# Designing an antibody Fv against an MmcQ/YjbR family DNA-binding protein

Target, an MmcQ/YjbR family DNA-binding protein: MITTETFRKLALSFPGTMEAPHFDRAAFKVINKRIFATMHEASSMVNIKLSPADQPVYCSFDDAAVYPVPNKWGQQGWTTFELKKIPEALALDALNTAYNDVFKKK

Starting Fv, with heavy and light chains each numbered sequentially: VH: QVQLVQSGAEVKKPGASVKVSCKASGYFYDLDYMHWVRQAPGQGLEWMGRIILEEDLTKYAPRLQDRVTMTRDTSTSTVYMELSSLRSEDTAVYYCARNSFRPGAKWYWGQGTTVTVSS VL: DVVMTQSPLSLPVTLGQPASISCKSSQSLVSTNGSNRLNWFQQRPGQSPRRLIYERFNRDSGVPDRFSGSGSGTDFTLKISRVEAEDVGVYYCMQKTESQYTFGQGTRLEIK

Structure prediction before any mutation:
Amino acid sequence: MITTETFRKLALSFPGTMEAPHFDRAAFKVINKRIFATMHEASSMVNIKLSPADQPVYCSFDDAAVYPVPNKWGQQGWTTFELKKIPEALALDALNTAYNDVFKKK
Amino acid sequence: QVQLVQSGAEVKKPGASVKVSCKASGYFYDLDYMHWVRQAPGQGLEWMGRIILEEDLTKYAPRLQDRVTMTRDTSTSTVYMELSSLRSEDTAVYYCARNSFRPGAKWYWGQGTTVTVSS
Amino acid sequence: DVVMTQSPLSLPVTLGQPASISCKSSQSLVSTNGSNRLNWFQQRPGQSPRRLIYERFNRDSGVPDRFSGSGSGTDFTLKISRVEAEDVGVYYCMQKTESQYTFGQGTRLEIK
């Protein structure tokens, strides 16, 4: 189980990251790069941008706790993590992967 | 190489409880699972539940959830499975098994512990 | 709850001949990301189980290539192209959904 405050600290722990508002959520991005995670604080739910190849690996932790965002966002790798149902180590592992993916060439 | 060593055979009366231990060689990984799987004489495998070794995050089979408890002791690298309100139908070999959430990660199995429930 | 049904329950086979084991689930095993979380396990006489196949098709390290898995959705098959004496034992399919696991009832393979 991980709190929203702990998740925020983990997301901002990577070099060059910042928090910005994003509709009804907090967004986490690398400065001058794309958003790699969002958090809906009221529900303790976060979305993390993974590759389509990595997404099923994290979902295999627990399909009820980690699952694709609906529609094309999920198909692109956006993945919901329910903070109350996952260990901190999983969140950190996923954030690290998503952070590093920001720097990959296309 | 991971090895899992389980506690010895037990004989119990109906209504009692049993607590089986499973000690891992090597260290705990944050995201590893320890499962318990039992097998009644001449019968198939039944998954009982699992615990995440880093935290007390458990998931139990629905038909056992009221009677099974899984705990861990990180200082001794040991996981425990306790089954209460024993019935003769609980007579089985009880296995611990370790893997991670990653689908291709290897499964490691204990040698099994025979629990006999008889009056 | 997901029920896994195997057939046949007993499978006598002549050495060197193929064997085929069926496993059917009561619900589709296709997850929201399209993967089928079906595994195959072997239990040799007097031994703890071991996994042979994960996610329908993928052989575990050290599993001979005469073992193969196929199927999707609700219907899955384990094939042994040429049965060897060491293949005697009981074979189980197992599904994983929502971090819960269910084994089939097992198929006992014997040499005629």
């Amino acid at each position: 189980m991980i709190t929203t405050e702990t998740f925020r600290k983990l997301a901002l722990s990577f070099p060059g990251t910042m928090e910005a508002p994003h509709f009804d959520r907090a967004a986490f991005k690398v400065i001058n790069k794309r958003i790699f995670a969002t958090m809906h604080e009221a529900s303790s739910m976060v979305n993390i941008k993974l590759s389509p190849a990595d997404q099923p690996v994290y979902c295999s932790f627990d399909d009820a706790a980690v699952y694709p965002v609906p529609n094309k966002w999920g198909q692109q790798g956006w993945t919901t993590f329910e903070l109350k149902k996952i260990p901190e180590a999983l969140a950190l592992d996923a954030l690290n992967t998503a952070y590093n993916d920001v720097f990959k060439k296309k | 190489q991971v090895q899992l060593v389980q506690s010895g055979a037990e004989v119990k009366k109906p209504g009692a409880s049993v607590k089986v231990s499973c000690k891992a060689s090597g260290y705990f990984y944050d995201l590893d699972y320890m499962h318990w799987v039992r097998q009644a004489p001449g019968q198939g495998l039944e998954w009982m539940g699992r615990i995440i070794l880093e935290e007390d995050l458990t998931k139990y089979a629905p038909r056992l959830q009221d009677r099974v408890t899984m705990t861990r002791d990180t200082s001794t690298s040991t996981v425990y499975m306790e089954l209460s309100s024993l019935r003769s139908e609980d007579t089985a070999v009880y296995y611990c098994a370790r893997n991670s959430f990653r689908p291709g990660a290897k499964w490691y199995w204990g040698q099994g512990t025979t629990v006999t429930v008889s009056s | 709850d997901v029920v896994m049904t195997q057939s046949p329950l007993s499978l006598p086979v002549t050495l060197g001949q193929p064997a085929s084991i069926s496993c059917k689930s009561s619900q589709s095993l296709v997850s929201t990301n399209g993967s089928n979380r079906l595994n195959w396990f072997q239990q040799r006489p007097g031994q703890s189980p071991r996994r042979l196949i994960y996610e329908r098709f993928n052989r575990d390290s050290g599993v001979p290539d005469r073992f193969s898995g196929s199927g999707s959705g609700t219907d899955f098959t384990l094939k042994i192209s040429r049965v060897e004496a060491e293949d005697v034992g009981v074979y189980y399919c197992m599904q994983k959904t929502e971090s819960q696991y269910t084994f089939g009832q097992g198929t006992r393979l014997e040499i005629k």

All structures and binding outcomes here come from a model's predictions and its scoring of each interface, not from measurement.

## The CDR3 loops and CDR-H2

Trial 1 makes the change light Ser99Val, at a CDR-L3 serine lying against target Asp62. The predicted effect is negative. The model cannot place the variant reliably, but a branched hydrophobic group may be a poor neighbor for a carboxylate.

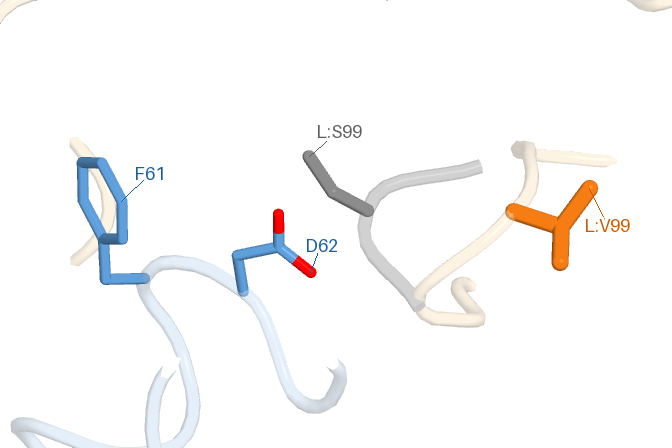
Light Ser99Val near target Phe61 and Asp62, overlaid on the earlier pose, with the old side chain gray, the new one orange and the target blue. In every panel, a dashed line is a polar contact in that particular model; some don't hold up in repeat predictions, and the text doesn't count them.

Trial 2 combines heavy Glu55Tyr and heavy Arg102Met. The glutamate hydrogen-bonds to the backbone of target Met1 and touches Pro87, while the arginine meets target Val57 and forms a salt bridge with Asp93. The pair is predicted to diminish binding. No dependable pose emerges; losing the salt bridge is a plausible cause, though neither change is tested alone.

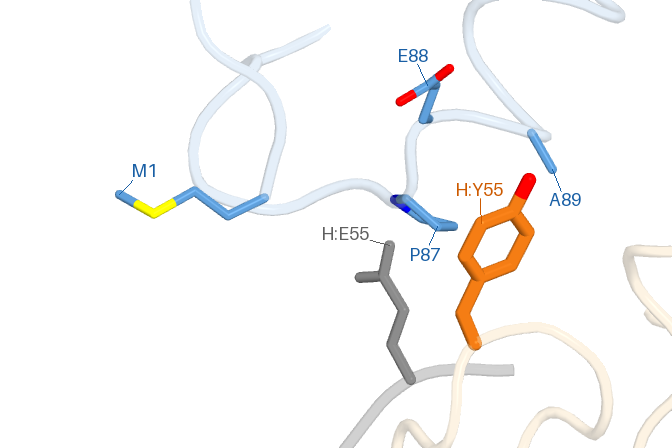
Heavy Glu55Tyr with target Met1, Pro87, Glu88 and Ala89.

Trial 3 tries light Ser99Ile, again beside target Asp62. It is inferior by the score, and its placement is uncertain. Together with valine, it suggests that this site prefers a small polar residue.

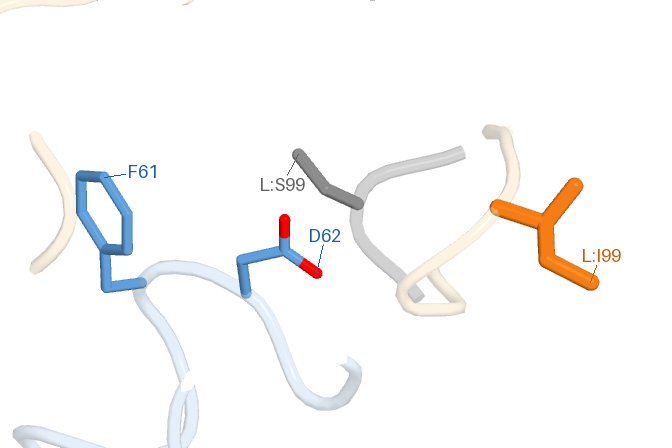
Light Ser99Ile overlaid on the earlier pose, near target Phe61 and Asp62.

Trial 4, heavy Phe101Met, replaces a CDR-H3 residue nestled among target Val57, Tyr58, Phe61 and Leu90, its backbone hydrogen-bonded to Ser60. A weaker binder is expected, so the starting design remains the current lead. The pose is unresolved, but flexible methionine probably fills this hydrophobic patch less well than a ring.

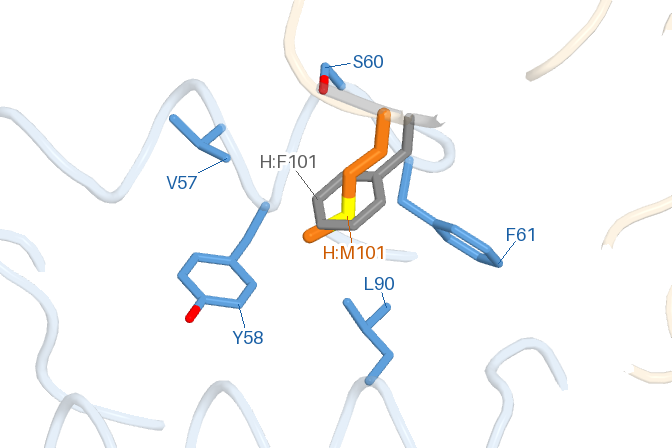
Heavy Phe101Met among target Val57, Tyr58, Ser60, Phe61 and Leu90.

## CDR-L1 near target Ser60

Trial 5 introduces light Arg37Trp, where arginine touches target Ser60 and forms a salt bridge with Asp63. This is predicted to boost binding greatly and becomes the current lead. Tryptophan lies against target Cys59 and Ser60 and hydrogen-bonds to Asp63, and light Asn33 also reaches target Cys59. The indole likely offers a broader, more rigid surface while keeping a polar link.

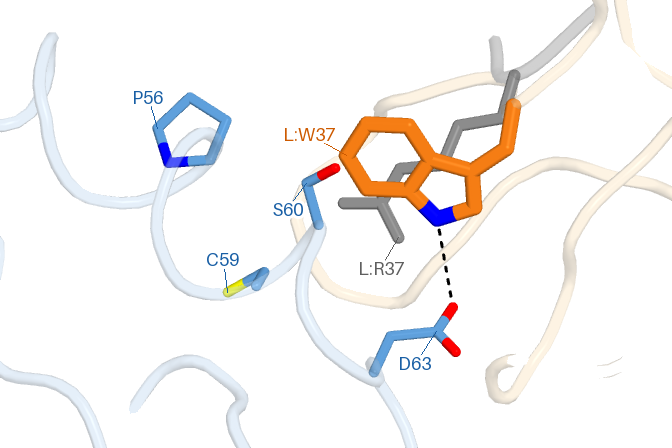
Light Arg37Trp with target Pro56, Cys59, Ser60 and Asp63.

## CDR-H2 near target Pro87

Trial 6 pairs heavy Glu54Trp with heavy Glu55Leu. The first glutamate touches target Ala89; the second meets target Pro87 and hydrogen-bonds to the backbones of Met1 and Glu88. The predicted effect is strongly negative. With no reliable structure, one can only suspect that two bulky hydrophobic residues fit this partly polar site badly.

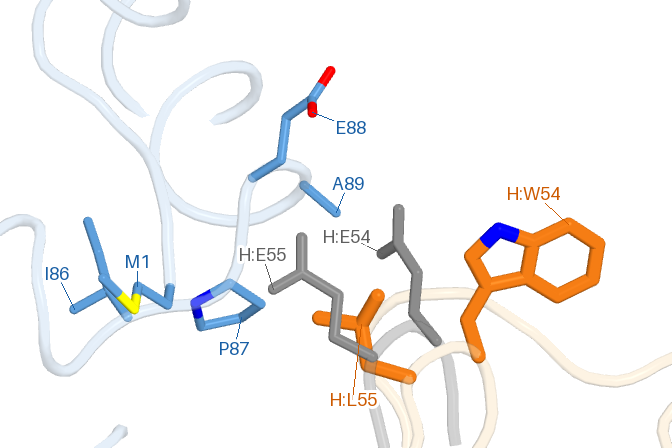
Heavy Glu54Trp and Glu55Leu overlaid on the earlier pose, with target Met1 and Ile86 through Ala89.

Trial 7 alters the same heavy Glu55 through Glu55Met and adds heavy Pro103Asn, at a proline resting on target Ser60. The variant is far inferior by the score. Methionine keeps only target Pro87, and asparagine grazes target Val57. The Fv shifts, gaining some contacts but separating heavy Tyr33 from target Phe61 and heavy Lys59 from target Asp62. Removing proline's rigidity may contribute, as may the lost hydrogen bonds.

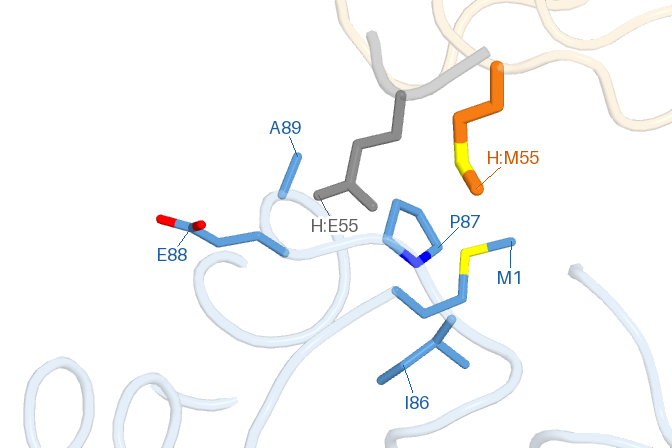
Heavy Glu55Met with target Met1 and Ile86 through Ala89.

## The light loops and the region around target Asp62

Trial 8, light Thr32Trp, enlarges a residue that only brushes target Tyr67 and Pro68. It is predicted to diminish binding. Tryptophan reaches target Gln55, Cys59 and Pro68, but light Asn33 loses the latter two and heavy Pro103 leaves target Ser60. The ring seems to displace useful contacts.

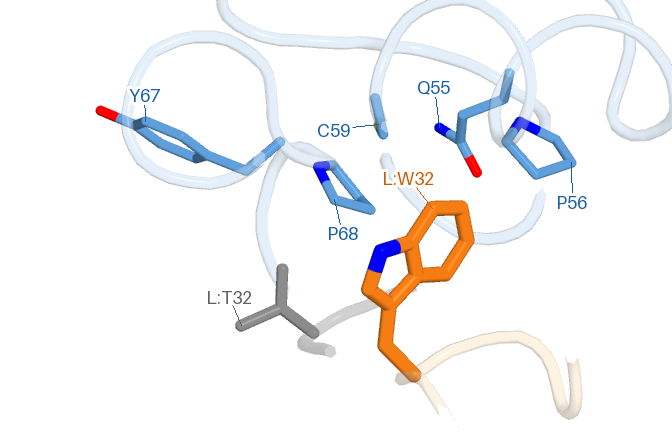
Light Thr32Trp with target Gln55, Pro56, Cys59, Tyr67 and Pro68.

Trial 9 makes light Thr97Tyr, at a threonine in marginal contact with target Asp63. The predicted effect is negative. Tyrosine finds no lasting partner, light Trp37 loses its hydrogen bond to target Asp63, and CDR-H3 loses contacts with target Val57 and Ser60. The added bulk may disturb neighboring loops.

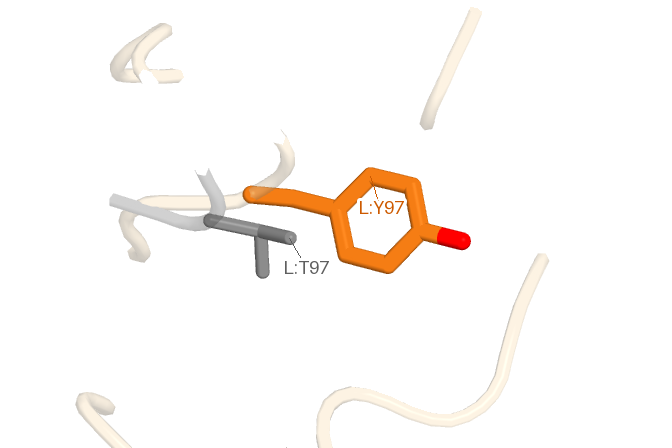
Light Thr97Tyr, with the earlier binder overlaid on the new pose and no target residue near enough to draw.

Trial 10 joins heavy Lys59Tyr, which removes a salt bridge to target Asp62, with light Thr32Ile, at the fringe of target Tyr67 and Pro68. A much weaker binder is expected. The model settles on no clear pose; the lost charge may matter, but the two changes cannot be separated.

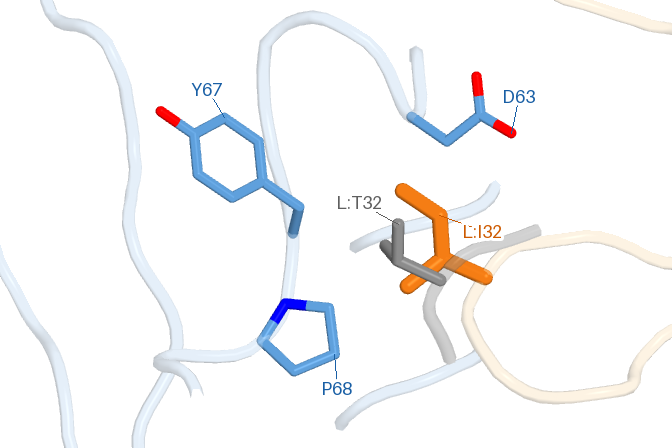
Light Thr32Ile with target Asp63, Tyr67 and Pro68.

Trial 11 combines heavy Leu57Arg and light Ser31Gln. The leucine contacts target Ile86 and Pro87, and the serine target Asp63. Superior by the score, this variant becomes the current lead. In a shifted pose, arginine takes over the salt bridge to target Asp62 from heavy Lys59, despite lying against positively charged target Lys85. Glutamine meets target Pro56, and heavy Tyr33 gains a hydrogen bond to target Ser60 as heavy Phe101 loses one. The benefit may come from either change or from the overall reseating.

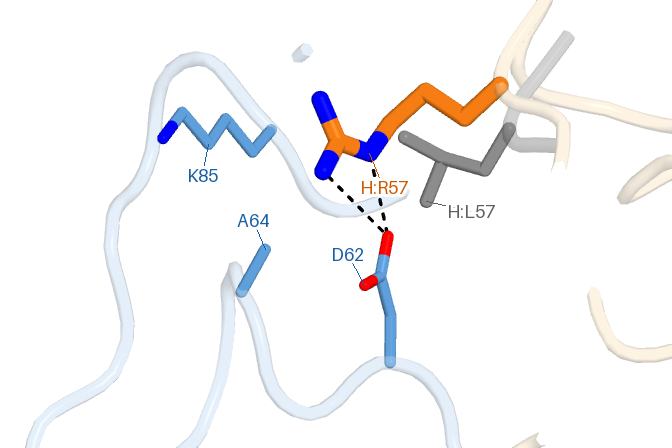
Heavy Leu57Arg with target Asp62, Ala64 and Lys85, the earlier binder overlaid on the new pose.

## The interface rim and CDR-H1

Trial 12, heavy Leu53Pro, alters a CDR-H2 residue with no consistent target contact. Predicted binding is essentially unchanged, and the change is not kept. Proline also stays clear of the target, and a new salt bridge between heavy Arg50 and target Asp62 brings no evident advantage.

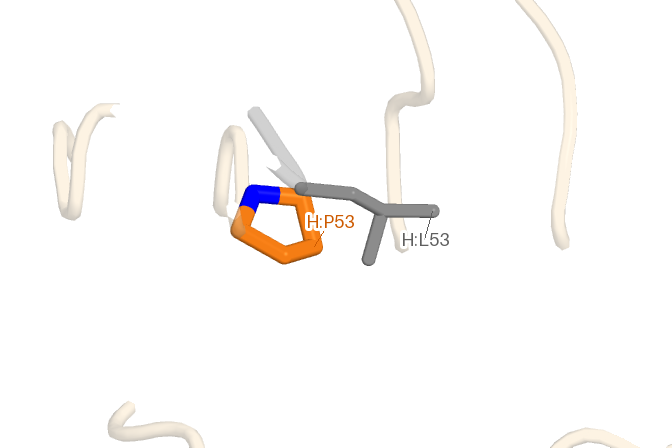
Heavy Leu53Pro, with no target residue near enough to draw.

Trial 13 brings together heavy Pro103Met and light Asn33Glu. The proline now just skims target Val57, while the asparagine touches target Ala53 and Pro56 and hydrogen-bonds to the Ala53 backbone. The pair is predicted to diminish binding sharply. Methionine has no stable contact, and glutamate retains only a touch on target Ala53. Glutamate's inability to donate a hydrogen bond, or a loosened CDR-H3, could be responsible.

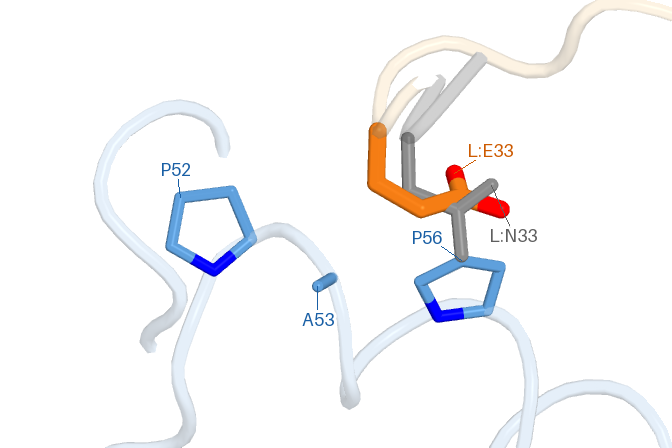
Light Asn33Glu with target Pro52, Ala53 and Pro56.

Trial 14 makes heavy Glu55Thr and light Lys96Leu. The glutamate hydrogen-bonds to the backbone of target Met1 and contacts Ile86 and Pro87; the lysine scarcely reaches target Ser60. The predicted effect is positive, and both changes enter the current lead. Threonine rests on target Pro87, and leucine has no steady partner, so the Met1 bond appears dispensable. Light Glu98 no longer sits close to target Asp63, which may relieve repulsion.

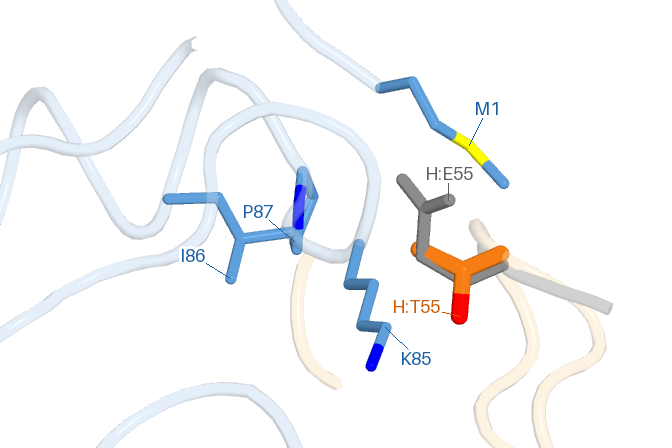
Heavy Glu55Thr with target Met1, Lys85, Ile86 and Pro87.

Trial 15 combines heavy Tyr33Lys, heavy Ser100Gly and light Glu98His. The tyrosine lies against target Phe61 and hydrogen-bonds to the backbones of Ser60 and Phe61. The serine has no regular contact, and the glutamate grazes target Asp63. The variant is expected to be a stronger binder and becomes the current lead. Lysine preserves the tyrosine's contacts, while glycine and histidine make none that persist. Heavy Arg50 and Lys59 gain salt bridges to target Asp62 and Asp63, respectively. A more positive surface probably suits this acidic loop, though no single change can be credited.

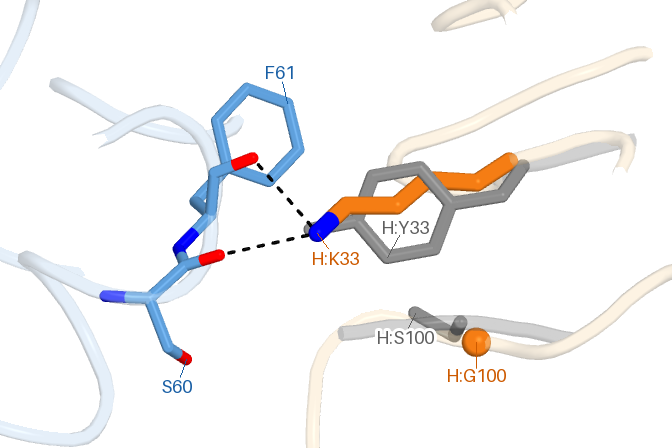
Heavy Tyr33Lys and Ser100Gly with target Ser60 and Phe61.

## The whole interface

The design from trial 15 is the best overall, with a confidently modelled interface and far stronger predicted binding than the start.

Final Fv: VH: QVQLVQSGAEVKKPGASVKVSCKASGYFYDLDKMHWVRQAPGQGLEWMGRIILETDRTKYAPRLQDRVTMTRDTSTSTVYMELSSLRSEDTAVYYCARNGFRPGAKWYWGQGTTVTVSS VL: DVVMTQSPLSLPVTLGQPASISCKSSQSLVQTNGSNWLNWFQQRPGQSPRRLIYERFNRDSGVPDRFSGSGSGTDFTLKISRVEAEDVGVYYCMQLTHSQYTFGQGTRLEIK

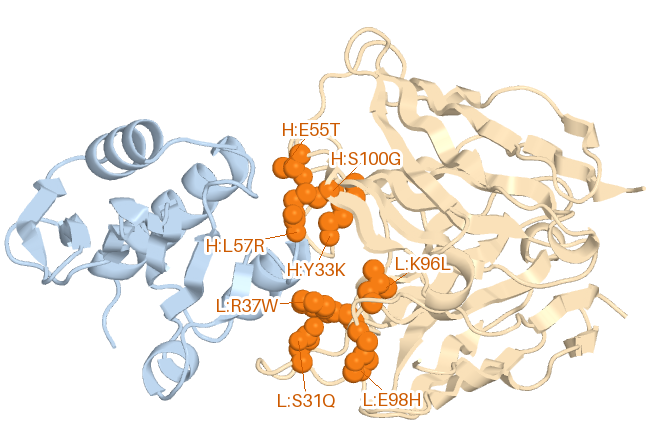
The final complex, with the target pale blue, the binder pale orange and side chains that differ from the start as orange spheres.

The predictions favor two aromatic anchors: heavy Phe101 among target Val57, Tyr58, Phe61 and Leu90, and light Trp37 against target Pro56, Val57 and Ser60. Each is supported by a single-change trial. Heavy Leu31 and Ile52 add hydrophobic cover around target Phe61.

Around this core, they favor positive side chains facing the target's acids: heavy Arg50 and Arg57 at target Asp62, heavy Lys59 at target Asp63, and heavy Arg102 at target Asp93. Hydrogen-bond donors at heavy 33 and light 33 engage the target backbone, and a compact threonine at heavy 55 fits beside target Pro87. These preferences are less certain because they rest on modelled contacts and combined changes.

The predictions argue against branched hydrophobic residues at light 99 and large aromatics at light 32 or 97. More tentatively, they discourage bulky hydrophobic residues at heavy 54 and 55, an acid at light 33, and replacing heavy Pro103.